The target was a bacterial fluoroacetyl-CoA-specific thioesterase-like domain-containing protein.

Target sequence: MLNTPKIQVNSSLTIQRKVTEEDTALNYGSGKLEKLFATPKLVALMIEVSVKLIDDKLPEGFITVGKMAEVVHEKPTILGQTVSIKVEVKRFDGNKILLDMVAFDEVGIIGRGTHERIIVNKKALLERANKRAEKLANKDF

Starting nanobody, numbered sequentially: EVQLVESGGGLVQAGGSLRLSCVASGIIVSTSFLAWYRQPPGNERDWVATIIGESTGYADSVKGRFTVSRDNAKNTLYLQMNSLEPEDTATYYCWDYQNGIWGQGTLVTVSS

Predicted structure:
Amino acid sequence: MLNTPKIQVNSSLTIQRKVTEEDTALNYGSGKLEKLFATPKLVALMIEVSVKLIDDKLPEGFITVGKMAEVVHEKPTILGQTVSIKVEVKRFDGNKILLDMVAFDEVGIIGRGTHERIIVNKKALLERANKRAEKLANKDF
Amino acid sequence: EVQLVESGGGLVQAGGSLRLSCVASGIIVSTSFLAWYRQPPGNERDWVATIIGESTGYADSVKGRFTVSRDNAKNTLYLQMNSLEPEDTATYYCWDYQNGIWGQGTLVTVSS
């Protein structure tokens, strides 16, 4: 069983992180709202937890990539608090995984969201990205 | 009910070829996340090859020699094994990541 990973609906992972100065709104968006946990960082942590839940279970050479994320940041969190991010697999169809995400601070729920990830071969993905970039090298004026 | 039934194993000389089949019921192979694993005698199961969507992946030990494919009309996953070596001797299993289901396995023996 440990050598045969399973990606099961309703499996979940919770990770905790302390809010530091680099996680605040001073470093994201307008740069005008220091000392508060930034929405872009909330989204980034939710995605990080999603990857940790899924990608370690994939065979060598396969990863997930983000397709969509919808996040509502409901409550502000002051610098120095601990946030908890819980991610759960809600649906697994073909190469698509839909995840539910909830975030808490030390007071309560601070945000919710959904996230869709796509299972891809890493080498093939990088080759496609390089082919797109090659179009720039072929432009002449 | 999900079932996976492997076949096509047997005794083959080194350098030879075999094609394994995994016939599925209760799932649709074309939209499933399926893999081939193998268990050499006295060892644990090792990943061999995976197909999902249009993407395939292979363990380094079989790259260039093995090809995973499927036939949607027959709801069947295949493993084409070429240039077989004695270390390819194992029971080969089909695995469904989504349902956590193994087939019964098919034995491949490669003689030197």
């Amino acid at each position: 069983m440990l050598n045969t990973p399973k990606i099961q609906v309703n499996s979940s992972l919770t990770i905790q992180r302390k809010v530091t100065e680099e996680d605040t709104a001073l470093n994201y968006g307008s740069g005008k709202l220091e000392k508060l946990f930034a929405t872009p960082k909330l989204v980034a942590l939710m995605i990080e937890v999603s990857v940790k839940l899924i990608d370690d279970k994939l065979p060598e050479g396969f990863i997930t990539v983000g397709k969509m994320a919808e996040v509502v940041h409901e409550k502000p969190t002051i610098l120095g608090q601990t946030v908890s991010i819980k991610v759960e697999v809600k649906r697994f169809d073909g190469n698509k995984i839909l995840l539910d995400m909830v975030a808490f601070d030390e007071v309560g729920i601070i945000g919710r969201g959904t996230h869709e990830r796509i299972i891809v071969n890493k080498k093939a993905l990088l080759e496609r990205a390089n082919k797109r970039a090659e179009k720039l090298a072929n432009k002449d004026f | 009910e999900v079932q996976l039934v492997e076949s096509g194993g047997g005794l083959v000389q080194a350098g030879g070829s075999l094609r394994l089949s995994c016939v599925a019921s209760g799932i649709i192979v074309s939209t499933s996340f399926l893999a081939w694993y193998r268990q050499p005698p006295g060892n644990e199961r090792d990943w061999v090859a995976t197909i999902i969507g249009e993407s395939t992946g292979y363990a380094d030990s079989v790259k260039g020699r093995f090809t995973v494919s499927r036939d949607n009309a027959k709801n069947t996953l295949y493993l084409q094994m070429n240039s077989l070596e004695p270390e390819d001797t194992a029971t080969y299993y089909c695995w469904d990541y989504q349902n956590g289901i193994w087939g019964q396995g098919t034995l491949v023996t490669v003689s030197s």

All structures and changes in binding were predicted, and none was measured.

The first variant carried T50A and Y97F. The nanobody's Thr50, in CDR2, had packed against target Pro59 and Phe62, while its Tyr97, in CDR3, touched target Pro5 and Pro59 and shared a backbone hydrogen bond with Ile7. According to the prediction, the variant bound about as well as the starting design, which remained the parent sequence. Ala50 kept only target Phe62, and Phe97 lost the hydrogen bond but added target Phe92, so losses and gains may have balanced.

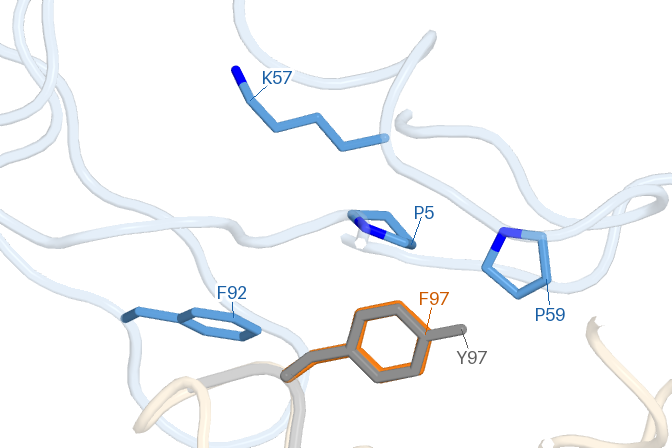
Y97F near target Pro5, Pro59 and Phe92, with the old side chain gray, the new one orange and target residues blue. Throughout, dashed lines are the polar contacts of just the one model drawn; the discussion ignores those that don't recur across predictions.

T31N and Q98N replaced Thr31 in CDR1, whose backbone bonded to that of target Gly94, and Gln98 in CDR3, which lay against target Phe92 and bonded to its backbone. The modelled interaction gained strength over the parent sequence, and both mutations were kept. Asn31 only grazed target Gly94, but Asn98 packed there and hydrogen-bonded to its backbone. The shorter amide may have suited this target loop better, though neither mutation was tested alone.

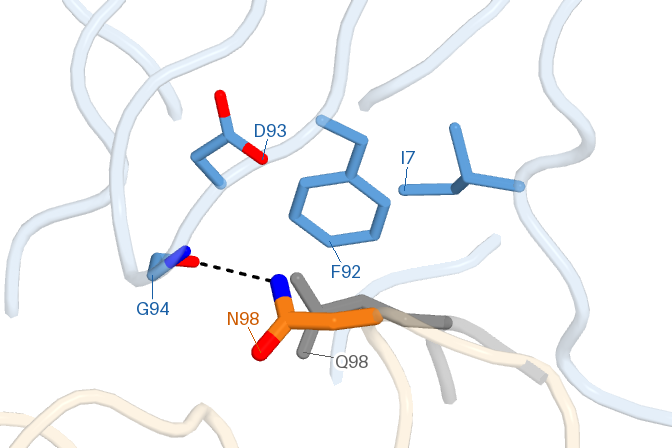
Q98N beside target Phe92, Asp93 and Gly94.

F33M and I52L changed two hydrophobic residues. Phe33 had covered target Leu58, Pro59, Phe92 and Ile119, and Ile52 had met target Gly94 and Asn95. This form was predicted to perform better than the parent sequence and replaced it. Met33 retained only target Pro59 and Ile119, while Leu52 contacted target Asn95 and Ile119. Flexible methionine and differently branched leucine perhaps fitted together more comfortably around that isoleucine.

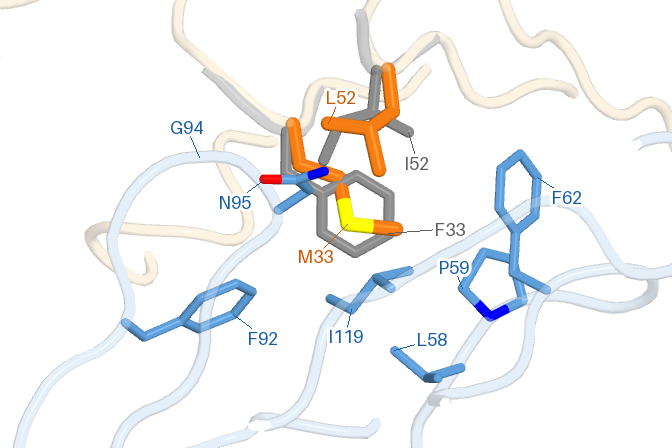
F33M and I52L among target Pro59, Phe92, Asn95 and Ile119.

N31H and T56W put rings where Asn31 had brushed target Gly94 and Thr56 had skimmed target Phe62 and Asn121. The prediction had this variant binding worse than the parent sequence. His31 remained marginal, and Trp56 made a backbone hydrogen bond to target Asn121. Neither ring found steady packing, so the extra bulk apparently offered little.

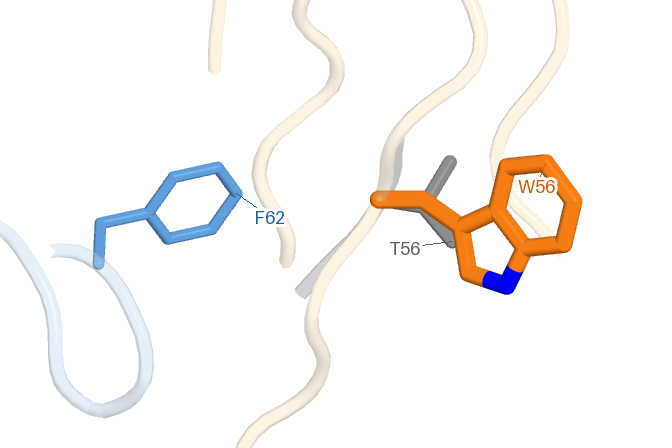
T56W next to target Phe62.

W95F and Y97F altered the CDR3 aromatics, of which Trp95 had rested on target Lys6 and Tyr97 on target Pro59 and Phe92. The computed interaction lost much of its strength against the parent sequence, and the nanobody could not be placed reliably. Since Y97F had been tolerated in an earlier pairing, suspicion fell on losing tryptophan, whose broad ring suits a long lysine side chain.

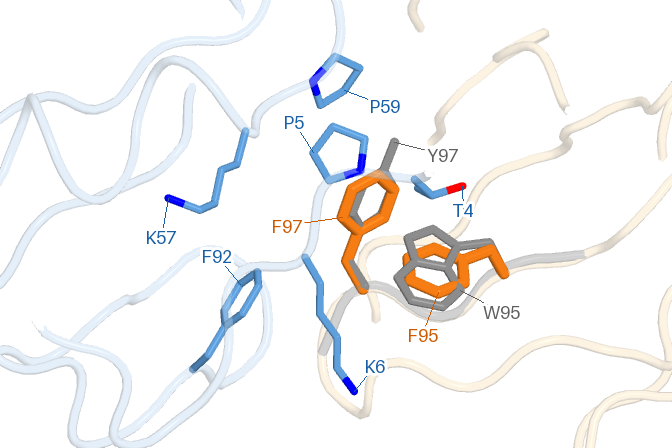
W95F and Y97F laid onto the parent's pose, near target Lys6, Pro59 and Phe92.

T56D and Y97W added a charge where Thr56 had lightly touched target Phe62 and Asn121, and enlarged the ring lying on target Pro59 and Phe92. In the model, this form performed far worse than the parent sequence. The nanobody sat differently, with Trp97 on target Asn95 and Asp56 just reaching target Phe92. The larger ring may not have fitted the original site, though the charge could also have contributed.

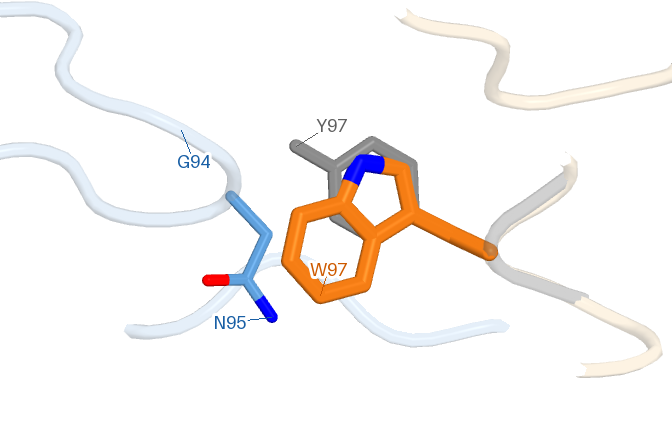
Y97W near target Gly94 and Asn95, with the parent laid onto the variant's pose.

Y97F and N98Q removed the hydroxyl from the ring on target Pro59 and Phe92 and lengthened Asn98, which had touched target Phe92 and bonded to the Gly94 backbone. The variant was predicted to bind far worse than the parent sequence. Phe97 held only target Pro59, and Gln98 only target Phe92. The missing hydrogen bond was a plausible cause, consistent with the earlier gain involving Q98N.

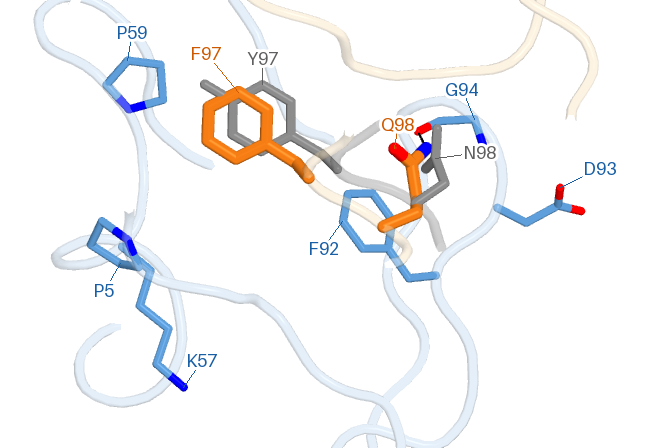
Y97F and N98Q facing target Pro59, Phe92 and Gly94.

G53Y and G100S gave side chains to Gly53, which had no steady target contact, and Gly100, which grazed target Lys6. The predicted interaction grew stronger than that of the parent sequence, and both mutations were carried forward. Tyr53 packed against target Asn95 and Ser100 against target Lys6, while the nanobody's Thr56 regained a backbone hydrogen bond to target Asn121. Replacing the glycines probably filled unused space and may have stiffened the loops.

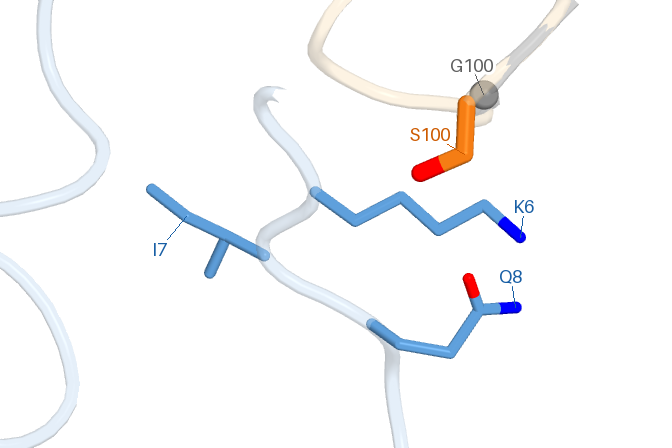
G100S alongside target Lys6, Ile7 and Gln8.

S55A and S100A stripped the hydroxyls from Ser55, which lay on target Phe62, and Ser100, on target Lys6. This form was computed to perform worse than the parent sequence. Ala55 kept its contact but Ala100 had no steady partner, suggesting that the Ser100 hydroxyl helped to hold the target lysine.

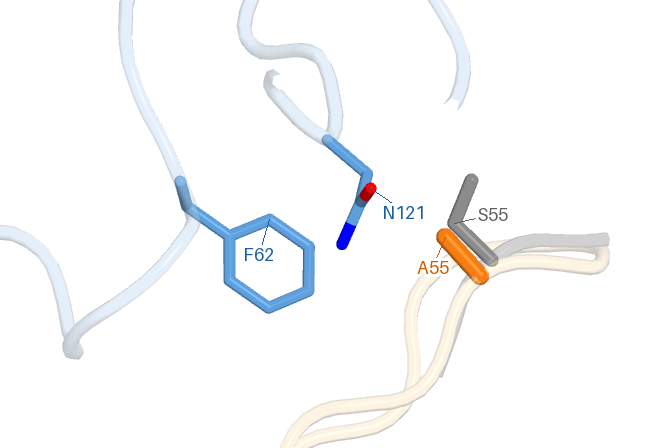
S55A near target Phe62 and Asn121.

S55G and Y97S shrank Ser55, on target Phe62, and Tyr97, on target Pro59 and Phe92. According to the prediction, the variant bound far worse than the parent sequence. Gly55 only skimmed the target, Ser97 kept just target Phe92, and the nanobody's Ser100 lost target Lys6. Removing the ring likely cost both direct packing and support for the rest of CDR3.

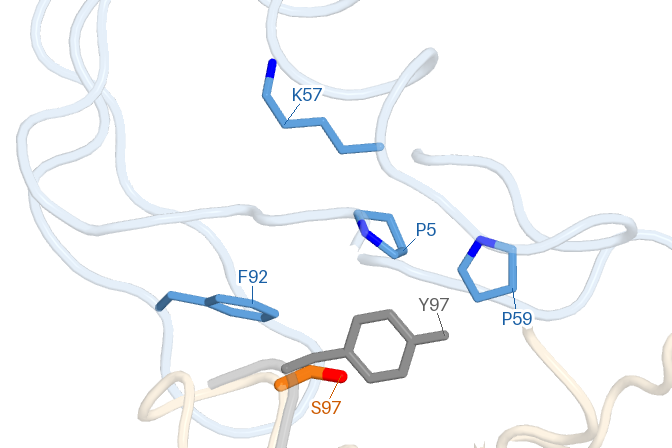
Y97S opposite target Pro59 and Phe92.

N31M and N98K lengthened Asn31, at the edge of target Gly94, and Asn98, which bonded to that glycine's backbone and touched target Phe92. The modelled interaction was far weaker than that of the parent sequence. Met31 stayed peripheral, while Lys98 bonded to the backbone of target Phe92 and formed a salt bridge with target Asp93. Exposed salt bridges often contribute little, and this one apparently could not replace the bond to target Gly94.

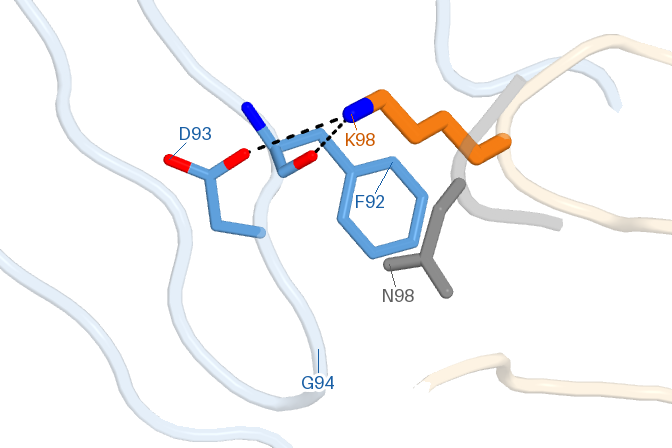
N98K beside target Phe92, Asp93 and Gly94.

L52A and S55V trimmed Leu52, which contacted target Asn95 and Ile119, and enlarged Ser55, on target Phe62. This form performed worse than the parent sequence in the prediction. Ala52 scarcely reached target Asn95, while Val55 spread over target Phe62, Val120 and Asn121. The nanobody's Met33 and Thr50 also lost target Pro59, so valine's added contacts seemingly failed to repay the lost hydrophobic packing.

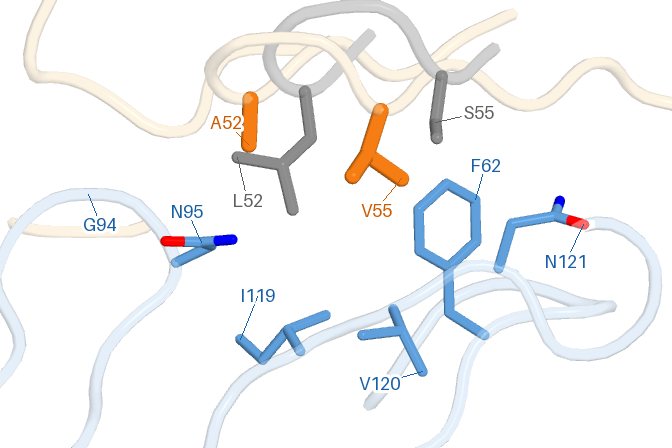
L52A and S55V among target Phe62, Asn95, Ile119 and Asn121.

T50L and G57M enlarged Thr50, which sat against target Pro59 and Phe62, and Gly57, which brushed the same phenylalanine. The variant was expected to bind far worse than the parent sequence. No dependable pose emerged, so contacts could not explain the result, although crowding around target Phe62 was possible.

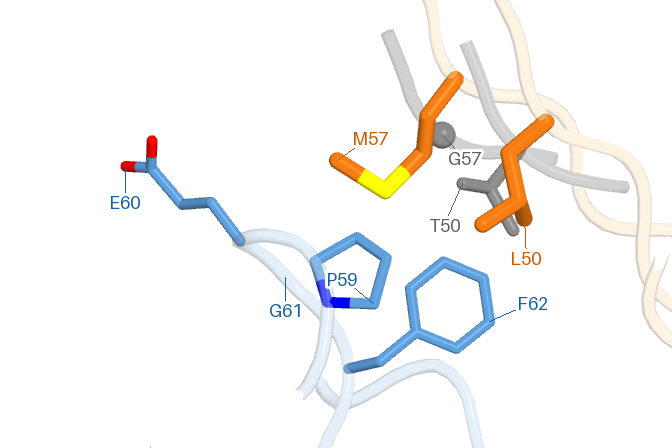
T50L and G57M near target Pro59, Glu60 and Phe62.

Y53F and G57S took the hydroxyl from Tyr53, on target Asn95, and gave a side chain to Gly57, beside target Phe62. The computed interaction weakened sharply against the parent sequence. The nanobody shifted, placing Phe53 on target Thr4 and Pro59 and bonding Ser57 to the backbone of target Phe92. The original pose may have needed glycine at position 57, though the lost hydroxyl could also have mattered.

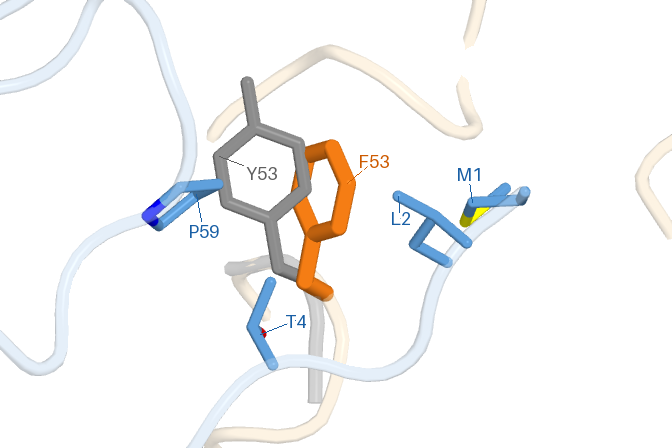
Y53F near target Thr4 and Pro59, with the parent laid onto the variant's pose.

M33F and L52V changed Met33, on target Pro59 and Ile119, and Leu52, on target Asn95 and Ile119. This form was predicted to perform worse than the parent sequence. Phe33 added target Leu58 and Phe92, but Val52 fell short of target Ile119. Reaching that isoleucine from position 52 again seemed more useful than broad contact at position 33.

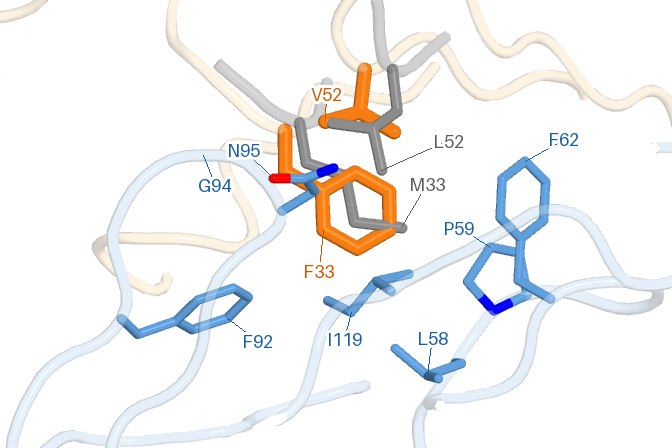
M33F and L52V among target Leu58, Phe92, Asn95 and Ile119.

N31T and T50I replaced Asn31, which grazed target Gly94, and Thr50, on target Pro59 and Phe62. By the prediction, the variant bound worse than the parent sequence. Both positions kept their contacts, but the nanobody's Met33 lost target Pro59 and its Thr56 lost the bond to target Asn121. The bulkier isoleucine may have displaced its neighbours.

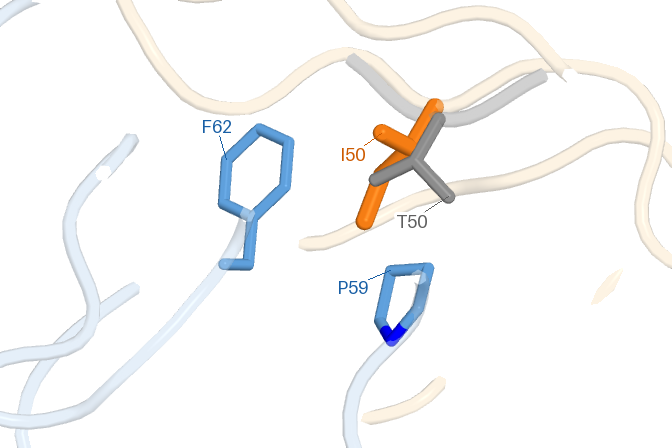
T50I against target Pro59 and Phe62.

The best design combined T31N, F33M, I52L, G53Y, Q98N and G100S. It was predicted to bind far better than the starting nanobody, with a confidently modelled interface.

Final sequence: EVQLVESGGGLVQAGGSLRLSCVASGIIVSNSMLAWYRQPPGNERDWVATILYESTGYADSVKGRFTVSRDNAKNTLYLQMNSLEPEDTATYYCWDYNNSIWGQGTLVTVSS

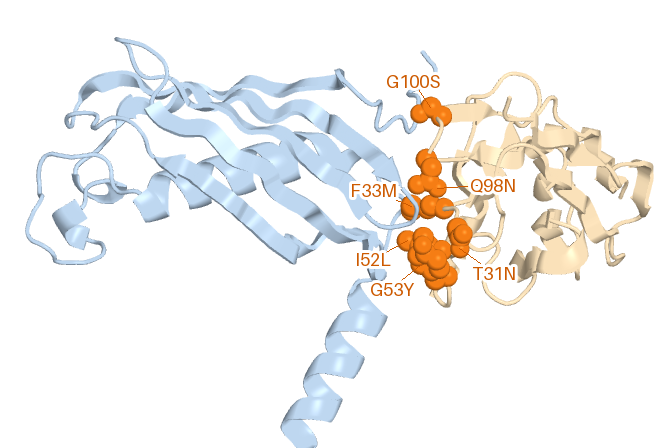
The final complex, with the target pale blue, the nanobody pale orange and the mutated side chains as orange spheres.

The predictions favored a binder that covered target Pro59, Phe62, Phe92 and Ile119 with closely fitting side chains. On the nanobody, that meant flexible Met33, leucine's reach at 52, a small residue at 50 and a tyrosine-sized ring at 97. Around this patch, they favored the short amide of Asn98 bonded to the backbone of target Gly94, Tyr53 on target Asn95, and broad Trp95 with polar Ser100 on target Lys6. Because mutations came in pairs, each preference remained an inference. The predictions argued against adding bulk at nanobody positions 50 and 57, shortening Leu52, shrinking Trp95, greatly resizing Tyr97, or lengthening Asn98, even to gain a salt bridge.